Target, a bacterial response receiver: MERETILIIDEAGFSRVCSAILEAEGYRAETIPHESLESRTVCNDGVGLVIASYPYGSCFFEDICRFSLPIIVLTDHISKDLLSALEGFENSICMIKPLDYKKFTSVVRQMMTGTYAGQGGYSIV

Starting antibody Fv: VH: QVQLVQSGAEVKKPGSSVKVSCKASGGTLNSPTVSWVRQAPGQGLEYLGWINIKPGKKKYNEKFKGRVTITADKSTSTAYMELSSLRSEDTAVYYCARPAPTRPGIYDPFGYWGQGTMVTVSS VL: DVVMTQSPLSLPVTLGQPASISCRSSQSLQFILGTHLLYWFQQRPGQSPRRLIYKASTRSSGVPDRFSGSGSGTDFTLKISRVEAEDVGVYYCMQLGRSPDTFGQGTKLEIK

Modelled complex:
């Protein structure tokens, strides 16, 4: 039985920290190599959740919307461009850096179990 | 049983526009993305674009840029495809398609197809 | 655009015999996590297309197990282990991982 993977789309340093936290919670996490960002599509095969920083991971937002993947968007600050991007997601949560890691893992758990099942729009937590 | 129901066949004159609708019925669809594909008589399939109905975000095949408009009515969960400046080579069956569930919470494109809408462009 | 080339374009088959359809892409379709965004569709005469195989090798719900997909990179194959009369129609491969989505030309399967 294949397990659902959490896909992390962020800078290498943050991706390593995020991956370590999620793996300590028992999740399988994968990161996208920098060289893959330009030519890549995110699909739903084996991916249960996407965690992406804005704007770093925004090149994948079209695929996330097309495949209706659950997403956590991480940002340093709220902007009009970010809000416009968030309205493009069916099933998303936005979190502001620096993360409260207890809150972060709680949000991940809720999204992985389907508690934030798609009702349209986004939440900023 | 989920079904995608499209609007009826149309006969159009060159230079006019056509708007085809696509609505899901007979079940719950959690993935609101609709793709549009056409097929000229005796020919293969050709992709036009997609829309996610909830936010209204869309993408077009660049081949049709400026002539295709894909829209949606969120309140009725209905997608529309409009093709303008019609020519005889736009005569085709137009299909909508939506993702179908493959595992809990996982949806893959083109799992449900509409019945098709024949659009005939002739003088 | 990624060009999808099917072979053969016409495939007459005797009932009960196997059939094989090749699809080649102009670019690799291997994506993140080893996934291949390669799809197979069947269109019976007078009907809408029906998805048979998604992600190169996974059968869609309700598709008989006589249909199988395989391949990787740029070369993909749809196989029918024993052709039945209901299998008459046109078969299309499609990729969607590299915008825009593109289809092969179609392979018309007929009973001889």
């Amino acid at each position: 039985m294949e397990r659902e993977t959490i896909l992390i789309i962020d800078e290498a340093g943050f991706s390593r920290v995020c991956s370590a936290i999620l793996e300590a919670e028992g999740y399988r996490a994968e990161t996208i190599p920098h060289e893959s960002l330009e030519s890549r599509t995110v699909c739903n095969d084996g991916v249960g959740l996407v965690i992406a920083s804005y704007p770093y991971g925004s090149c994948f937002f079209e695929d996330i919307c097309r495949f209706s993947l659950p997403i956590i968007v991480l940002t340093d600050h709220i902007s009009k461009d970010l809000l416009s991007a968030l309205e493009g997601f069916e099933n998303s949560i936005c979190m502001i850096k620096p993360l409260d890691y207890k809150k972060f893992t709680s949000v991940v758990r809720q999204m992985m179990t389907g508690t934030y099942a798609g009702q349209g729009g986004y939440s900023i937590v | 049983q989920v079904q995608l129901v499209q609007s009826g066949a149309e006969v159009k004159k060159p230079g006019s526009s056509v708007k085809v609708s696509c609505k899901a019925s007979g079940g719950t669809l959690n993935s609101p993305t609709v793709s549009w594909v056409r097929q000229a008589p005796g020919q293969g399939l050709e992709y036009l674009g997609w829309i996610n109905i909830k936010p209204g975000k869309k993408k077009y095949n660049e081949k049709f840029k400026g002539r295709v408009t894909i829209t949606a009515d969120k309140s009725t969960s209905t997608a529309y495809m409009e093709l303008s400046s019609l020519r005889s080579e736009d005569t085709a069956v137009y299909y909508c398609a939506r993702p179908a569930p493959t595992r809990p919470g996982i949806y893959d494109p083109f799992g449900y197809w509409g019945q098709g809408t024949m659009v005939t462009v002739s003088s | 655009d990624v060009v999808m080339t099917q072979s053969p374009l016409s495939l007459p088959v005797t009932l009960g015999q196997p059939a094989s359809i090749s699809c080649r892409s102009s670019q690799s379709l291997q994506f993140i996590l080893g996934t291949h965004l390669l799809y197979w569709f069947q269109q019976r005469p007078g009907q809408s297309p029906r998805r048979l195989i998604y992600k190169a090798s996974t059968r869609s719900s309700g598709v008989p197990d006589r249909f199988s997909g395989s391949g990787s990179g740029t070369d993909f194959t749809l196989k029918i282990s024993r052709v039945e009369a209901e299998d008459v129609g046109v078969y299309y491969c499609m990729q969607l991982g590299r915008s825009p989505d593109t289809f092969g030309q179609g392979t018309k399967l007929e009973i001889k």

Residues are numbered sequentially along each chain shown, not by an antibody scheme. Binder residues are marked HC (heavy chain) or LC (light chain), and unmarked residues belong to the target. All structures and binding effects described here came from computation, and none from measurement.

The site had two main parts. The HC loops CDR-H1 and CDR-H2 covered the helical residues Glu62, Cys65 and Arg66, along with Ser68, Gly88 and Glu90. The LC lay against the target loop from Thr41 to Asp45 and reached the strand residues Leu7 and Glu30. CDR-H3 touched both parts, at Asn44 and Phe67. The starting design served as the first running best, and each candidate was built on the running best and compared with it.

## Candidate 1: HC P109E

HC P109E was inferior by the score and was set aside. HC Pro109, in CDR-H3, had rested against Phe67, but the variant could not be placed reliably on the target. In these surroundings, a flexible, charged side chain may have been a poor replacement for a compact nonpolar ring.

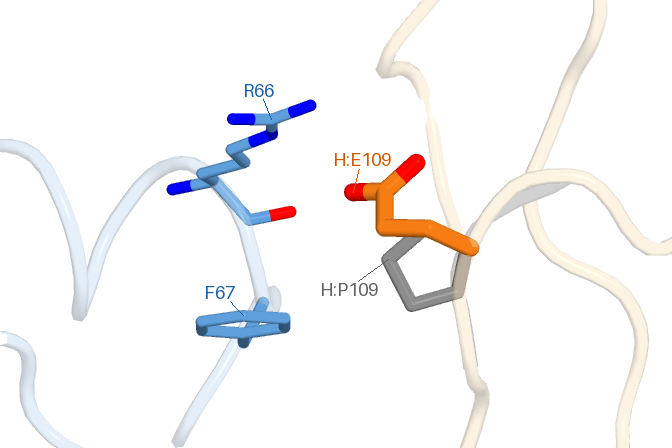
HC P109E is shown with the old side chain in gray, the new one in orange, and target Arg66 and Phe67 in blue. Here and below, any dashes link polar atoms that lie close in one sampled model; only those that persist from model to model count as bonds in the text.

## Candidate 2: HC P55S

HC P55S gave a predicted loss, so the proline stayed. HC Pro55 had lain against Gly88, and no dependable binding geometry emerged for the serine variant. Proline may both stiffen CDR-H2 and fit the shallow surface that a glycine leaves.

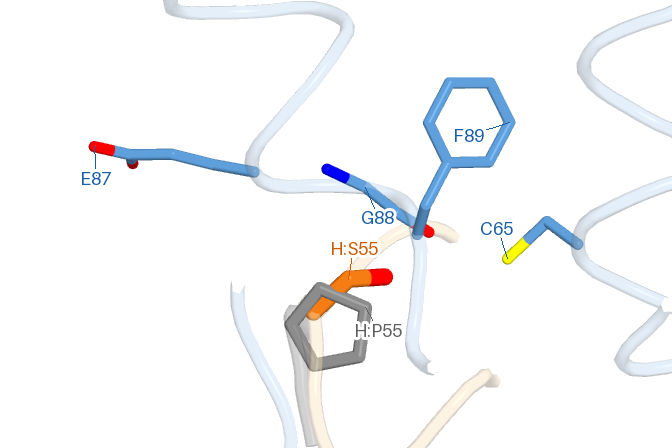
HC P55S is overlaid on the earlier design's pose, near target Cys65, Glu87, Gly88 and Phe89.

## Candidate 3: HC T33V

HC T33V was about level by the score and was not adopted. In CDR-H1, HC Thr33 had hydrogen-bonded to the backbone of Arg66. Valine, similar in shape but lacking the hydroxyl, packed against that residue instead, and the two contacts may have been of similar worth.

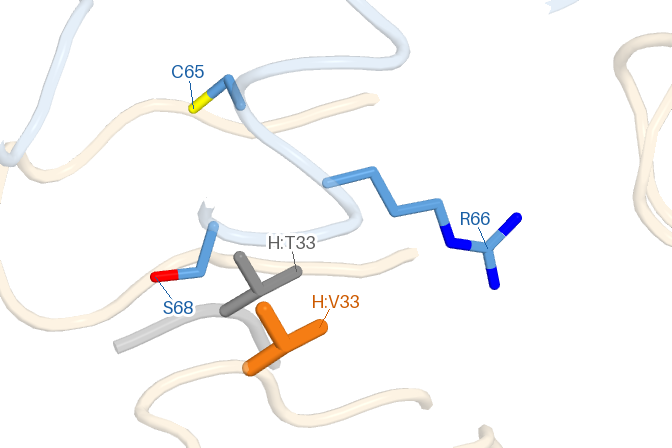
HC T33V appears with target Cys65, Arg66 and Ser68.

## Candidate 4: LC L33R

LC L33R brought a predicted gain and became the running best. In CDR-L1, LC Leu33 had simply leaned on Glu30. Arginine formed a salt bridge with it, contacted Cys43 and hydrogen-bonded to the Asp45 backbone. A long, positive side chain probably suited this acidic surface better than a hydrocarbon, even though nearby LC Thr35 lost its hydrogen bond to Asp45.

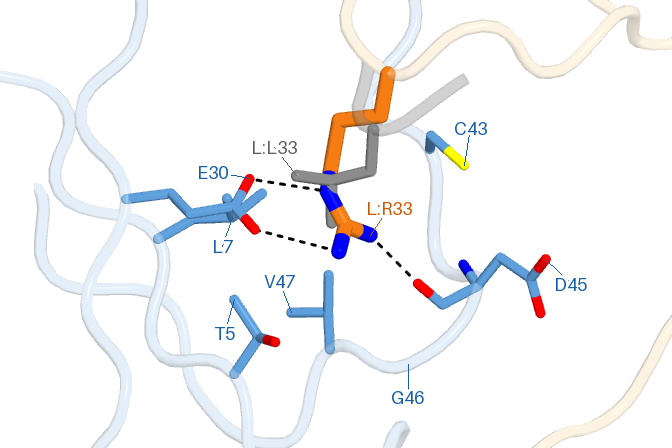
LC L33R is drawn among target residues including Glu30, Cys43 and Asp45.

## Candidate 5: HC S31G + HC N52G

The predicted effect of HC S31G + HC N52G was negative, and the pair was dropped. HC residue 31 only grazed the target as either serine or glycine. HC Asn52 had hydrogen-bonded to Ser68 and the Cys65 backbone, whereas glycine held no stable contact. HC Thr33 also lost its bond to Arg66. Missing bonds and looser CDR-H1 and CDR-H2 loops were plausible causes, but neither substitution was tested alone.

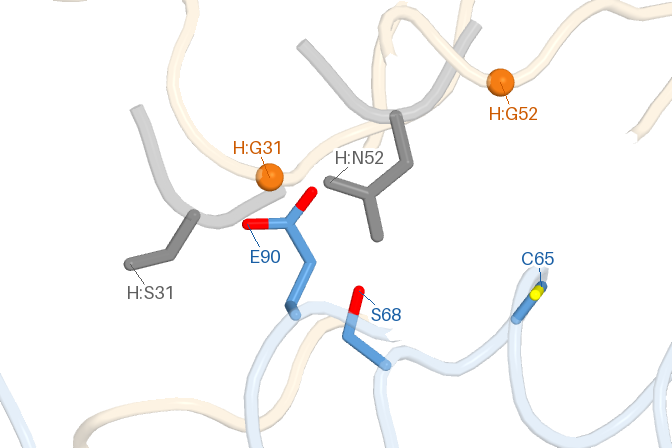
HC S31G + HC N52G are shown with target Cys65, Ser68 and Glu90.

## Candidate 6: HC D108S

HC D108S was superior by the score and joined LC L33R in the running best. In CDR-H3, HC Asp108 had only brushed Asn44, while serine hydrogen-bonded to Asp45. The binder shifted, and HC Arg103 gained a salt bridge with Glu4. Removing a negative charge near Asp45 may have mattered as much as the new bonds.

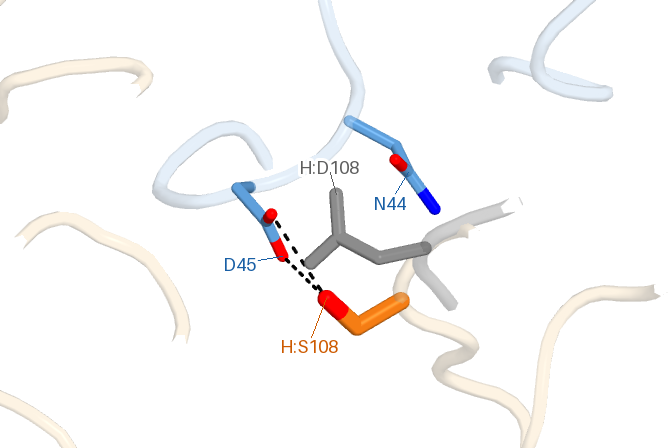
HC D108S appears beside target Asn44 and Asp45.

## Candidate 7: HC P109E

Repeated on the updated running best, HC P109E was expected to hurt and was not kept. Glutamate preserved the proline's contact with Phe67, but the binder moved, losing the hydrogen bond from HC Ser108 to Asp45 and the salt bridge from HC Arg103 to Glu4. The carboxylate gained no polar partner on the target, which probably made it costly to accommodate.

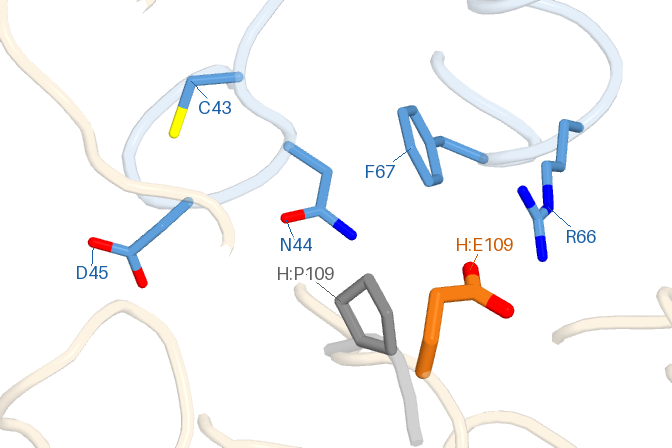
HC P109E is drawn with target Cys43, Asn44, Asp45, Arg66 and Phe67.

## Candidate 8: HC N52S + LC Y54A

HC N52S + LC Y54A produced a predicted loss, leaving the running best unchanged. HC Asn52 had packed against Cys65 and bonded to its backbone, but the shorter serine scarcely reached it. LC residue 54, in the framework, was marginal to Asp45 before and after. Elsewhere, HC Pro109 lost contact with Phe67. Together with candidate 5, this suggested that the asparagine's reach mattered, although both tests included a second substitution.

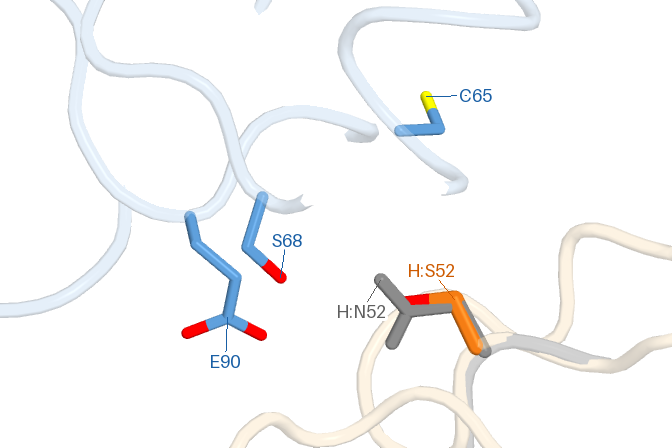
HC N52S is shown near target Cys65, Ser68 and Glu90.

## Candidate 9: LC R33L

The reversion LC R33L was far inferior by the score, so arginine stayed. By now LC Arg33 lay against Thr5, Glu30 and the like-charged Arg28, with its backbone hydrogen-bonded to Glu30. Leucine retained only packing against Glu30. The links from HC Arg103 to Glu4 and from HC Ser108 to Asp45 also disappeared, suggesting that the arginine helped seat both chains.

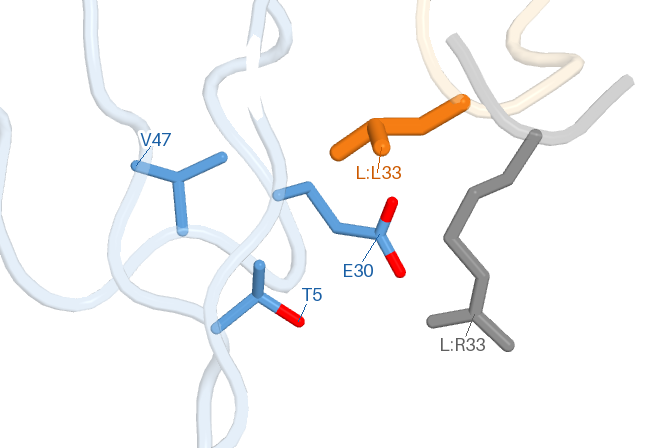
LC R33L appears with target Thr5, Glu30 and Val47, with the old binder overlaid on the new pose.

## Candidate 10: HC W50K

HC W50K caused a large predicted loss and was discarded. In CDR-H2, HC Trp50 had covered Glu62 and Arg66, and the lysine variant yielded no trustworthy model of the complex. Lysine could in principle pair with Glu62, but it lacks the broad aromatic face and may have been repelled by Arg66.

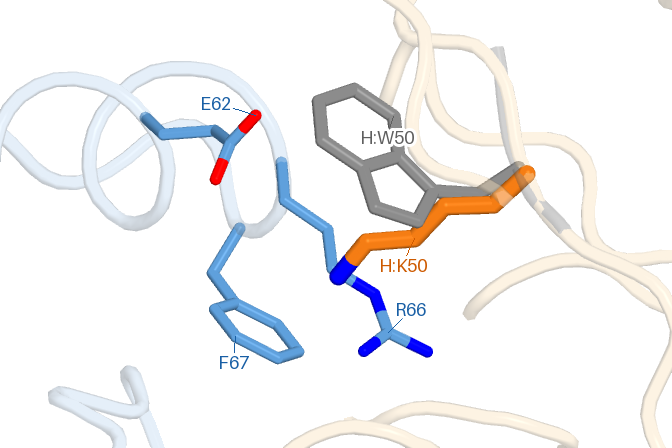
HC W50K is superimposed on the earlier design's pose, with target Glu62, Arg66 and Phe67.

## Candidate 11: HC P109E + LC L37S

HC P109E + LC L37S was expected to help, and both substitutions entered the running best. HC Glu109 kept the proline's contact with Phe67 and added a hydrogen bond to Asn44. In CDR-L1, LC Leu37 had touched Cys43, whereas serine hydrogen-bonded to Asp45. HC Ser108 gave up its own bond to Asp45, while HC Ile106 and HC Tyr107 gained packing against Pro70 and Ser68, respectively.

On this same background, HC P109E alone had been a predicted loss, so LC L37S made the difference when glutamate was present. The small polar serine may have let the glutamate reach Asn44. Serine was never tried alone, however, so whether the glutamate added anything remained unknown.

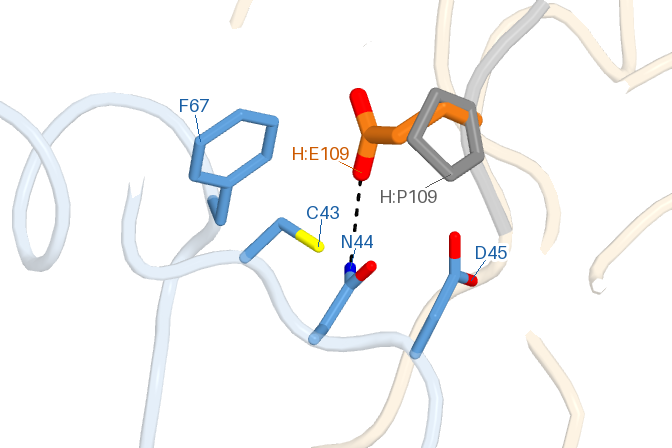
HC P109E is shown with target Cys43, Asn44, Asp45 and Phe67.

## Candidate 12: LC G34D

The predicted effect of LC G34D was roughly neutral, and glycine was retained. Neither residue made lasting contact with the target from this CDR-L1 position, which probably explained why the added charge mattered little.

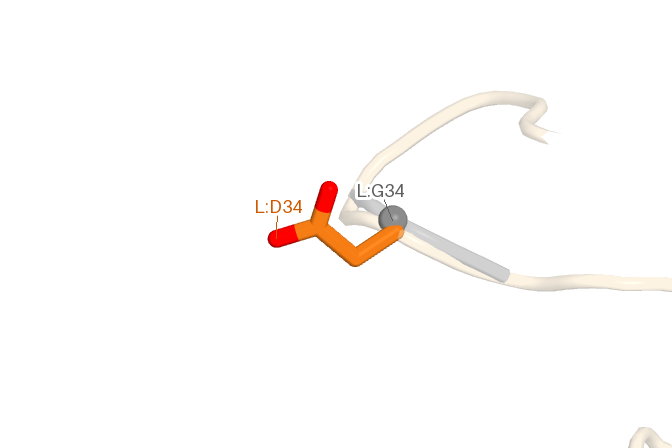
LC G34D is shown with no target residue close enough to draw.

## Candidate 13: LC F31Y + LC S99T

LC F31Y + LC S99T gave no clear predicted change and was not carried forward. LC Tyr31 kept the phenylalanine's contacts with Arg40 and Val42, extended to Cys43, Asp45 and Val47, and hydrogen-bonded to the Cys43 backbone. In CDR-L3, LC Thr99 preserved a backbone hydrogen bond to Thr41 and added a side-chain bond. LC Arg98 lost its packing against Arg40, but the contacts did not really explain the lack of benefit.

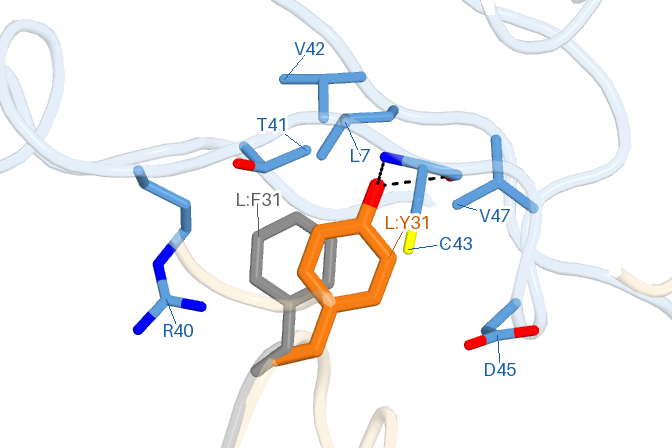
LC F31Y is drawn among target residues including Arg40, Val42, Cys43, Asp45 and Val47.

## Candidate 14: HC P104L

HC P104L was expected neither to help nor to hurt, so proline remained. HC Pro104 had skimmed Ala117, while leucine rested against Gly114. This part of CDR-H3 seemed peripheral enough to accept either nonpolar residue.

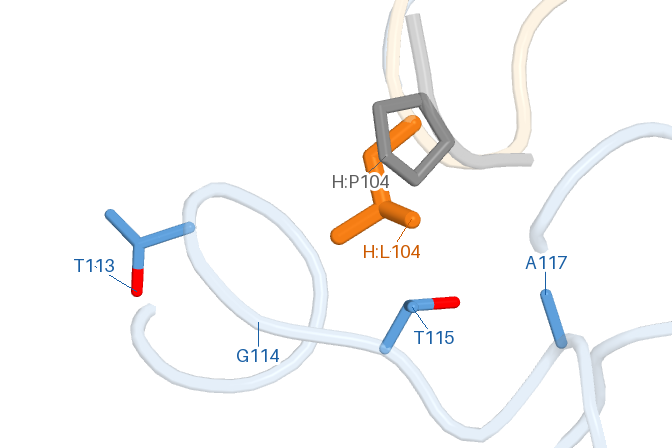
HC P104L appears with target Thr113, Gly114, Thr115 and Ala117.

## Candidate 15: LC Y54L

LC Y54L was about equal by the score, and the running best stood. LC Tyr54 had made only glancing contact with Asp45, and leucine made no consistent contact. The aromatic ring at this framework position apparently contributed little.

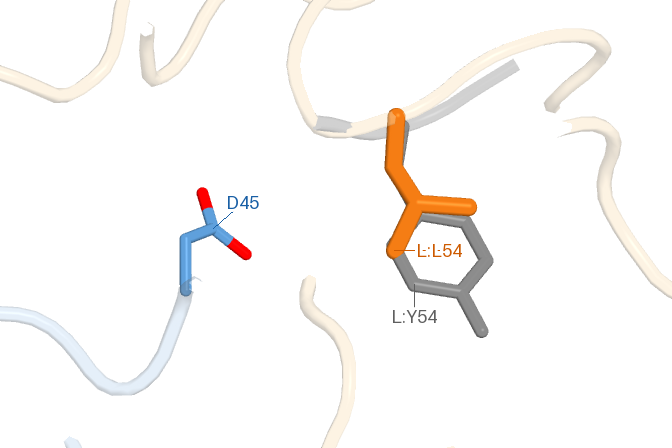
LC Y54L is shown near target Asp45.

## The final design

Candidate 11 was the overall best, carrying HC D108S + HC P109E + LC L33R + LC L37S. It was far superior to the starting design by the score, and its interface was predicted with confidence.

Final sequence: VH: QVQLVQSGAEVKKPGSSVKVSCKASGGTLNSPTVSWVRQAPGQGLEYLGWINIKPGKKKYNEKFKGRVTITADKSTSTAYMELSSLRSEDTAVYYCARPAPTRPGIYSEFGYWGQGTMVTVSS VL: DVVMTQSPLSLPVTLGQPASISCRSSQSLQFIRGTHSLYWFQQRPGQSPRRLIYKASTRSSGVPDRFSGSGSGTDFTLKISRVEAEDVGVYYCMQLGRSPDTFGQGTKLEIK

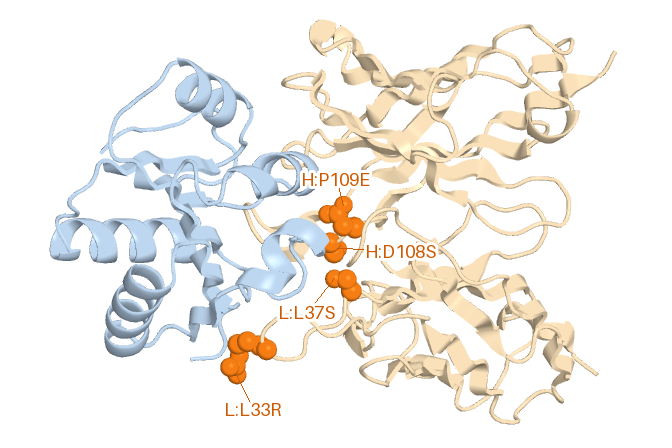
The whole final complex is shown with the target in pale blue, the binder in pale orange, and the side chains that differ from the start as orange spheres.

## What this target wants from a binder

On the target's helical patch, the predictions favored a broad aromatic side chain at HC 50 against Arg66, proline at HC 55 against Gly88, and probably asparagine at HC 52 to reach the Cys65 backbone. Salt bridges from HC Lys54 to Glu90, HC Lys59 to Glu62 and LC Asp101 to Arg66 framed this patch in the model, though those positions were never varied.

On the target's acidic strand and loop, they favored a long, positive side chain at LC 33 beside Glu30, and small, neutral, polar ones at HC 108 and LC 37 near Asp45. HC 109 contacted Phe67 as either proline or glutamate, but glutamate was favored only alongside LC Ser37, where it found a partner in Asn44.

The predictions argued against lysine at HC 50, serine at HC 55, aspartate at HC 108, leucine at LC 33 and HC P109E on its own, and less firmly against shortening HC Asn52. Substitutions at the fringe of the site, or extra contacts from LC 31 and LC 99, brought no clear predicted gain.